# Fitting a minibinder to a YjbF family lipoprotein

The starting design is a 69-residue, three-helix minibinder set against a YjbF family lipoprotein from Marivivens. Every structure and binding effect here is computed rather than measured.

Target: MKLTKLAFAALAALAACGPMGENSGAGNFVKGVQGLASSLISGPAEPVEVAPLSREQLAATGVPMMVMVLPSRNATAAMAQISDAGGRKTWMSPDGISVTTQDGIVVATRGLGDDLMGADVDGVLSAIRNGGTVQRTHAFLSGEDQIIRPTLTCTYKKDADQTITILGQNIATTRMAEDCENAQIAFKNYYWLANSGEIVQTQQWISYGVGHLATQRP

Starting binder: KKYNDLSEEEKKEVVEKKIKEYEELYNETKDKGDNRTPEEKVKLAMLRAIIVMYLLGIKPTENQEKYFQ

Folding the sequences together gives this model.
């Protein structure tokens, strides 16, 4: 009786105050999580099952999040954005792996061992959107701790039309295939474009030691 | 006892502590805005990622679960 009615009233009050009273990213996130945590602790209602966050709940926090999958490690993580400098964004996992993207294109990793140290991807976004051929430069550490910078010729073409599901929302996409090679390195990447031209999902090769990294953006 | 071996009630307690850590660091640094140190930014981001993984039901790997404690 008392716990059930008090828990519902407290939850309703917290929910009403949280979303309406805050528009900063970090402040909204803390208030949203506190409301959920208080509901779980109050305990007279069935504990809320851990359900996938909706796109709206993630947007209401105001904090950009990315989902990353590393198939070679059988790992999935939520990645929080720690910086954004002119569309160059760095994302961090709970265990300190970082991924840096330029418009969704991976340009660096840290903490994976055989990391992509950096990349020059000028013209790549336009080629993903429009097709064509461009050159990419990737930077790796050699076994002698020297940075090597192979240049790759990359060819882009539409591969499929697909509707994909991201965080419970169906999105119509065009999948673009990227085939990159030179004398020593060859790989294939995929980019899913929404109708706006935004990249909403990717599968991108990092290195031979890491393999591919997949991303979904909220 | 590893995070993945905890009961659901124990997992909630762990995440509540992470929320308190996040609140404390956020409040200590909120006046800095963009002038937070790299270390402060990384810690806030890692705490957010832990909390979001719990809320999304994403099971952490053995390497990740060390950071949930």
């Amino acid at each position: 009786m008392k716990l059930t009615k008090l828990a519902f009233a407290a939850l309703a009050a917290l929910a009403a105050c949280g979303p309406m009273g805050e528009n900063s990213g970090a402040g909204n996130f803390v208030k949203g999580v506190q409301g959920l945590a208080s509901s779980l602790i109050s305990g007279p209602a069935e504990p809320v099952e851990v359900a996938p966050l909706s796109r709206e709940q993630l947007a209401a926090t105001g904090v950009p999040m990315m989902v990353m999958v590393l198939p070679s490690r059988n790992a999935t993580a939520a990645m929080a954005q720690i910086s954004d400098a002119g569309g160059r964004k760095t994302w961090m996992s709970p265990d300190g792996i970082s991924v840096t993207t330029q418009d969704g294109i991976v340009v660096a990793t840290r903490g994976l061992g055989d990391d992509l140290m950096g990349a020059d991807v000028d013209g790549v976004l336009s080629a993903i959107r429009n097709g064509g051929t461009v050159q990419r430069t990737h930077a790796f550490l050699s076994g002698e701790d020297q940075i090597i910078r192979p240049t790759l010729t990359c060819t882009y073409k539409k591969d499929a039309d697909q509707t994909i599901t991201i965080l419970g929302q169906n999105i119509a996409t065009t999948r673009m295939a990227e085939d990159c090679e030179n004398a020593q390195i060859a790989f294939k990447n995929y980019y899913w474009l929404a109708n706006s031209g935004e990249i909403v999902q990717t599968q991108q090769w990092i290195s031979y030691g890491v393999g591919h990294l997949a991303t979904q953006r909220p | 006892k590893k995070y993945n071996d905890l009961s659901e009630e124990e997992k909630k307690e762990v995440v509540e502590k992470k929320i308190k850590e996040y609140e404390e660091l956020y409040n200590e640094t909120k006046d800095k805005g963009d002038n937070r140190t790299p270390e402060e930014k990384v810690k806030l981001a890692m705490l957010r990622a832990i909390i979001v993984m719990y809320l999304l039901g994403i099971k952490p790997t053995e390497n990740q679960e060390k950071y949930f404690q």

Helix 2 supplies most of the contact. Its Met46, Ala49, Ile50 and Met53 gather around target Pro94, while Val52 meets target Phe29, Met65 and Ala78. From helix 3, Gln64 and Tyr67 reach target Asp95. Each mutant is built on, and compared with, the best design so far: the working design.

## Helix 2 and its flanking helices

Problem: Does L55N/Y67F leave the target bound more firmly?

Solution: No, less firmly in the prediction. Binder Leu55 originally grazes target Leu36 and Leu53, and Tyr67 rests against target Pro94 and Asp95. The mutant cannot be placed reliably, and either the new polar amide or the missing hydroxyl could be responsible.

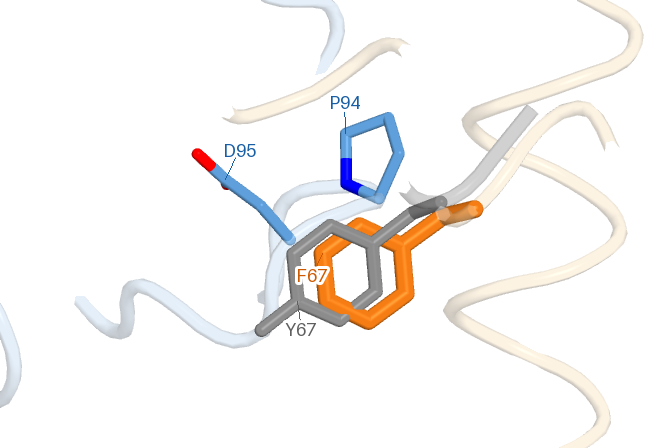
Y67F beside target Pro94 and Asp95, with the old side chain gray, the new one orange and target residues blue. These views use one predicted model apiece and draw its polar contacts as dashes; a bond that most other predictions lack is treated as absent in the text.

Problem: Weaker or stronger: the binder with E16F/I51F?

Solution: Much weaker, as modelled, with no dependable placement. Neither original residue touches the target steadily, so lost contacts don't explain the result.

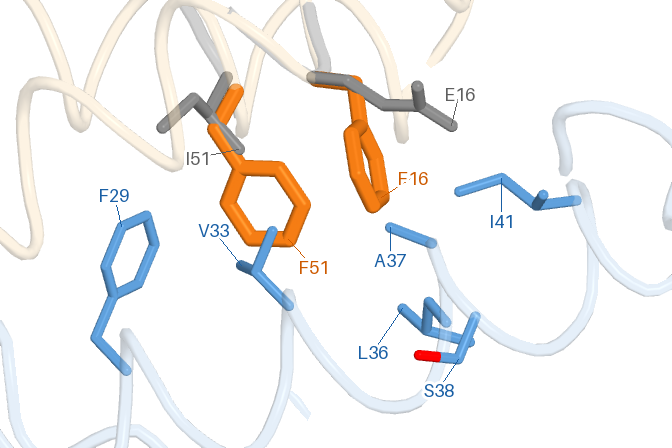
E16F/I51F overlaid on the earlier pose, near target Phe29, Val33 and Leu36.

Problem: Would Q64E/Y67H disrupt binding?

Solution: Yes, predicted binding is badly disrupted, and the pose becomes uncertain. Both original residues lie against target Asp95. Glutamate may repel that acid, while histidine offers neighboring Pro94 a smaller ring.

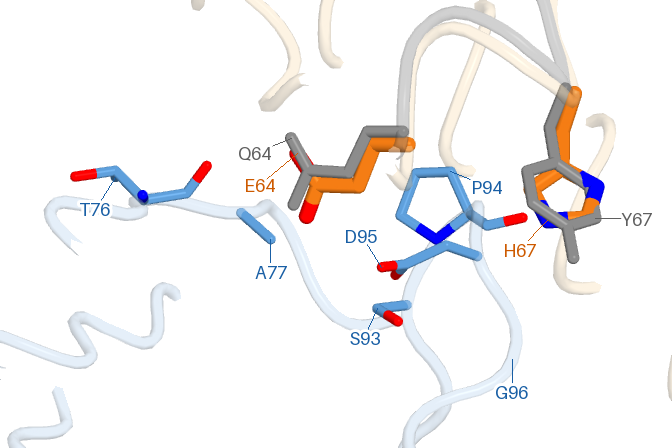
Q64E/Y67H overlaid on the earlier pose, near target Thr76, Pro94 and Asp95.

Problem: With E23Q/M53Y, would the complex be more or less stable?

Solution: Far less stable, by prediction, with no clear docking position. Binder Glu23 has no steady partner, but Met53 fits among target Ala77, Ala78 and Pro94. A rigid ring may not fit where flexible methionine does, though neither mutation is isolated.

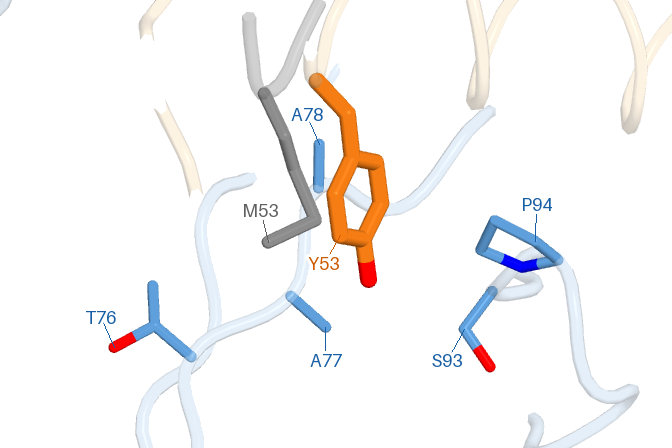
M53Y among target Ala77, Ala78 and Pro94.

Problem: How does predicted affinity change with L56F?

Solution: Predicted affinity falls steeply. Binder Leu56 makes no lasting target contact, and the phenylalanine mutant has no trustworthy pose. The ring may lack room in this arrangement, but the contacts cannot say.

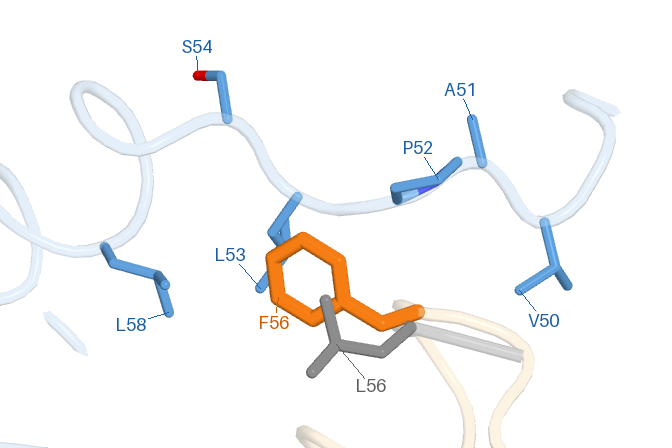
L56F overlaid on the earlier pose, near target Val50, Leu53 and Leu58.

Problem: What is the impact of Q64E alone?

Solution: Strongly negative for predicted binding. Replacing the neutral amide beside target Asp95 is enough to unsettle the pose, consistent with repulsion between two acids here and in Q64E/Y67H.

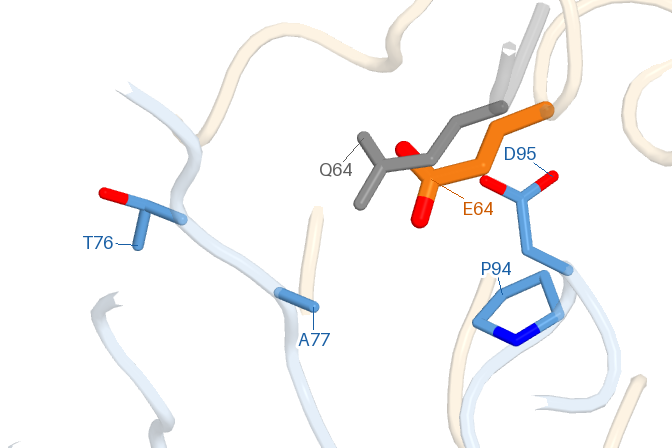
Q64E beside target Thr76 and Asp95.

## Around the rim of the contact patch

Problem: Is the target held more firmly with Y22Q/G57E?

Solution: No, the modelled hold is less firm and the placement doubtful. Neither original residue has a steady target partner. Losing an aromatic ring or a flexible loop glycine might instead disturb the binder's own shape.

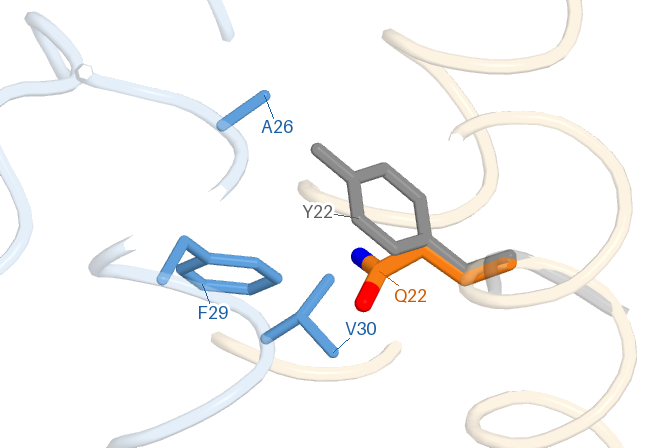
Y22Q overlaid on the earlier pose, near target Ala26, Phe29 and Val30.

Problem: Weaker or stronger: the binder with I51N?

Solution: Much weaker in the prediction, with no settled pose. Binder Ile51 has no consistent target contact to lose. Asparagine, polar and a poor helix former, may undermine helix 2.

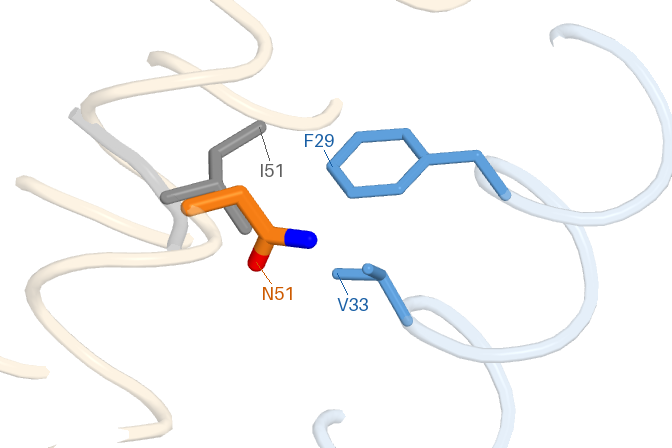
I51N overlaid on the earlier pose, near target Phe29 and Val33.

Problem: Would I51M disrupt binding?

Solution: Yes, computed binding suffers severely, and docking is again unreliable. Methionine is hydrophobic, so that property alone seems insufficient. The phenylalanine, asparagine and methionine mutants all fit the idea that isoleucine's branched shape matters here.

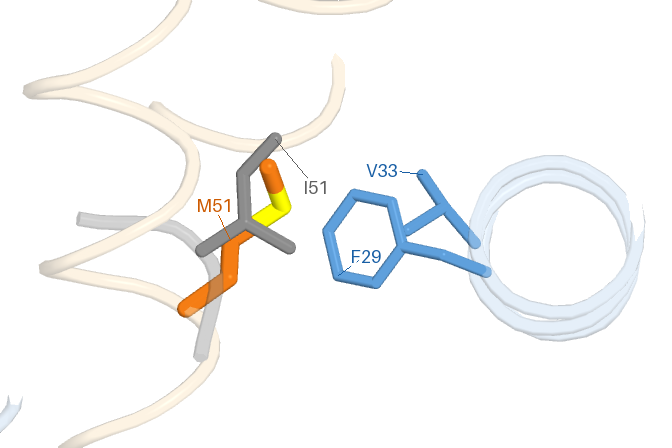
I51M near target Phe29 and Val33.

Problem: Would V42A/I58T make the complex more or less stable?

Solution: Far less stable, as modelled. Binder Val42 originally touches target Met92, and Ile58 touches target Thr76, but the mutant finds no convincing position. Both mutations remove hydrophobic surface, so either could contribute.

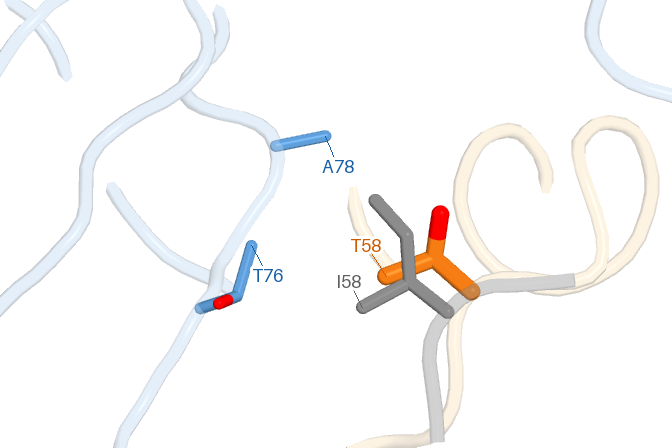
I58T overlaid on the earlier pose, near target Thr76 and Ala78.

Problem: What happens to predicted affinity with E23M?

Solution: Predicted affinity rises. Where binder Glu23 has no steady partner, Met23 lies against target Gln57. The pose shifts, and binder Gln64 gains a hydrogen bond to the backbone of target Thr76. An uncharged, flexible chain may help helix 1 settle onto the target. This mutant replaces the starting sequence as the working design.

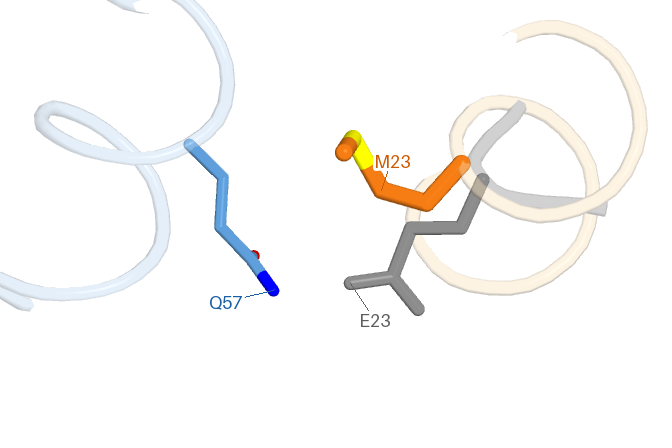
E23M beside target Gln57, with the old binder overlaid on the new pose.

## Opposite the target's Pro94

Problem: How would you describe the impact of A49L?

Solution: Strongly negative, the prediction suggests. Binder Ala49 sits directly against target Pro94, and with leucine no reliable arrangement emerges. A methyl group probably allows a close approach that the larger chain blocks.

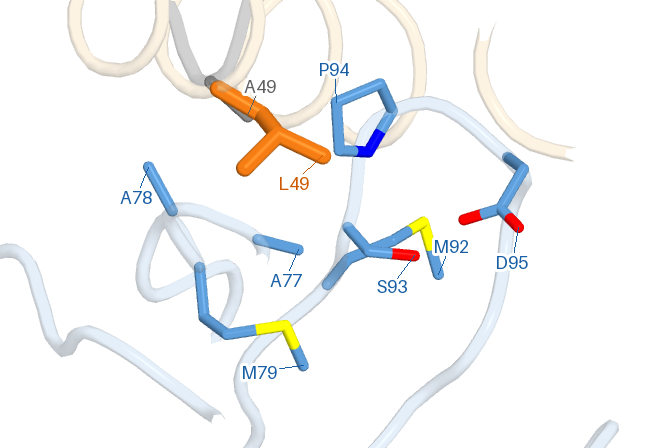
A49L overlaid on the earlier pose, near target Met92, Ser93 and Pro94.

Problem: Does M46R leave the target bound more firmly?

Solution: Yes, far more firmly in the prediction. Binder Met46 touches target Met92 and Pro94. Arg46 keeps the Pro94 contact and adds a hydrogen bond to its backbone, probably because arginine pairs a long nonpolar stem with a hydrogen-donating tip.

The pose also shifts. Binder Arg48 trades contact with target Met65 for a hydrogen bond to the backbone of target Gln81, Leu56 reaches target Leu53, and binder Tyr22 and Tyr26 leave target Thr61. M46R joins E23M in the working design.

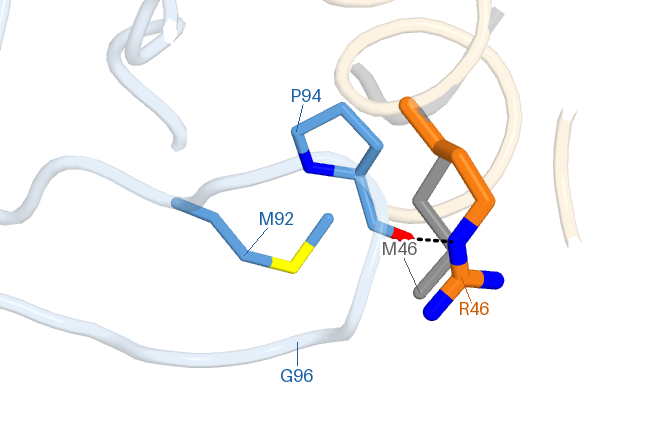
M46R near target Met92, Pro94 and Gly96, with the old binder overlaid on the new pose.

## The ends of helix 2 and the face of helix 1

Problem: Weaker or stronger: the binder with V52G/L56F?

Solution: Stronger, as predicted. Binder Val52 presses against target Met65 and Ala78, which Gly52 only brushes. Position 56, previously touching target Leu53 and Leu167, now sets a ring among target Met65, Val67, Ala78, Leu167 and Pro218.

In the shifted pose, binder Lys12 meets target Glu49, and Tyr22 touches target Leu58 and hydrogen bonds to target Thr61. Binder Arg48 loses its bond to target Gln81.

Removing valine may give phenylalanine room in this hydrophobic patch. That would fit the poor showing of L56F alone, although the background has also changed since then. Both mutations are carried forward.

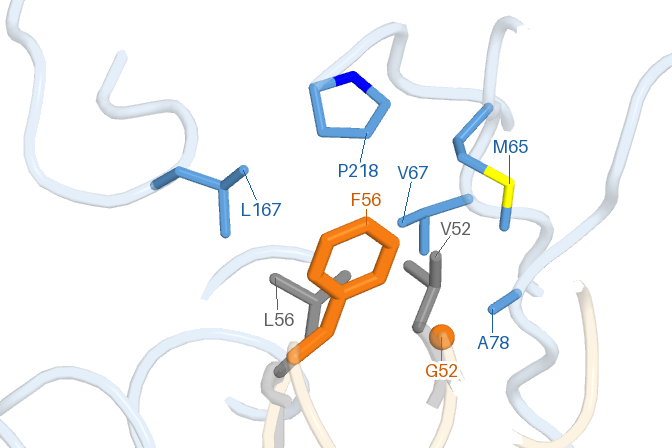
V52G/L56F among target Met65, Val67, Ala78, Leu167 and Pro218, with the old binder overlaid on the new pose.

Problem: Would E16D/V42E disrupt binding?

Solution: Yes, predicted binding weakens. Binder Glu16 touches target Val50 and hydrogen bonds to the backbone of target Ala51. Asp16 keeps neither contact, probably because it is shorter. Glu42 still meets target Met92 but puts a charge against a nonpolar partner, so it may share the blame.

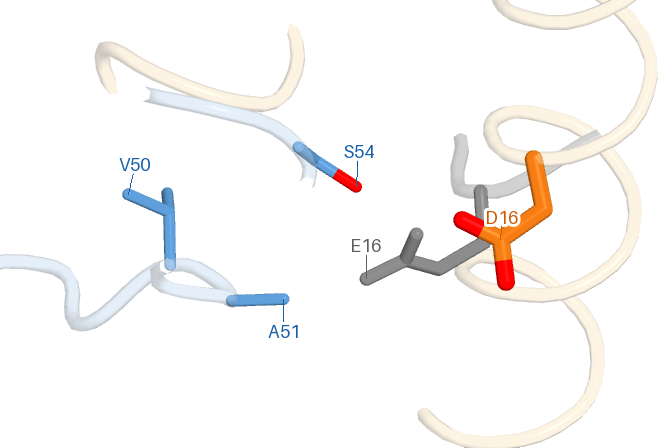
E16D near target Val50, Ala51 and Ser54.

Problem: With G52I, would the complex be more or less stable?

Solution: Far less stable, as computed. Ile52 restores fuller contact with target Met65 and Ala78, but the binder moves. Its Ile19, Tyr22 and Met23 now meet target Val33, Phe29 and Val30, respectively, while Lys12 loses target Glu49 and Tyr22 loses target Leu58 and Thr61. Bulk here probably competes with binder Phe56 for space.

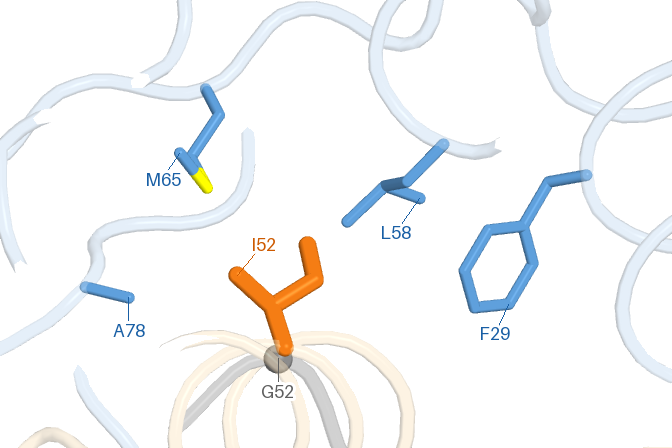
G52I near target Phe29, Leu58, Met65 and Ala78, with the old binder overlaid on the new pose.

## The whole interface

The best design carries E23M/M46R/V52G/L56F and is predicted to bind far better than the start, with a confidently modelled interface.

Final binder: KKYNDLSEEEKKEVVEKKIKEYMELYNETKDKGDNRTPEEKVKLARLRAIIGMYLFGIKPTENQEKYFQ

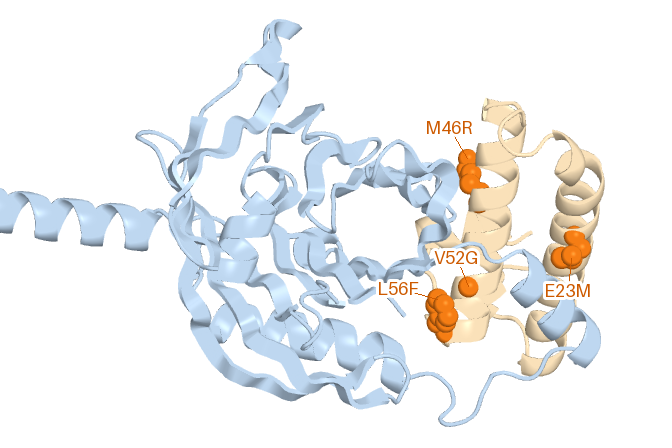
The final complex, with the target pale blue, the binder pale orange and side chains that differ from the start as orange spheres.

Around target Pro94 and Asp95, the predictions favor a small Ala49, an Arg46 that bonds to the target backbone, and a neutral Gln64. Binder Met53 and Tyr67 also line this patch, though they are only tested alongside other mutations.

At the hydrophobic patch around target Met65, they favor aromatic Phe56 paired with tiny Gly52. Along helix 1, they favor uncharged Met23 and probably the reach of Glu16, with Tyr22 bonding to target Thr61 and Lys12 forming a salt bridge with target Glu49.

They argue against bulk at binder position 49, bulk at 52 beside Phe56, an acid at 64, and replacing Ile51, which touches target Leu58 in the final pose.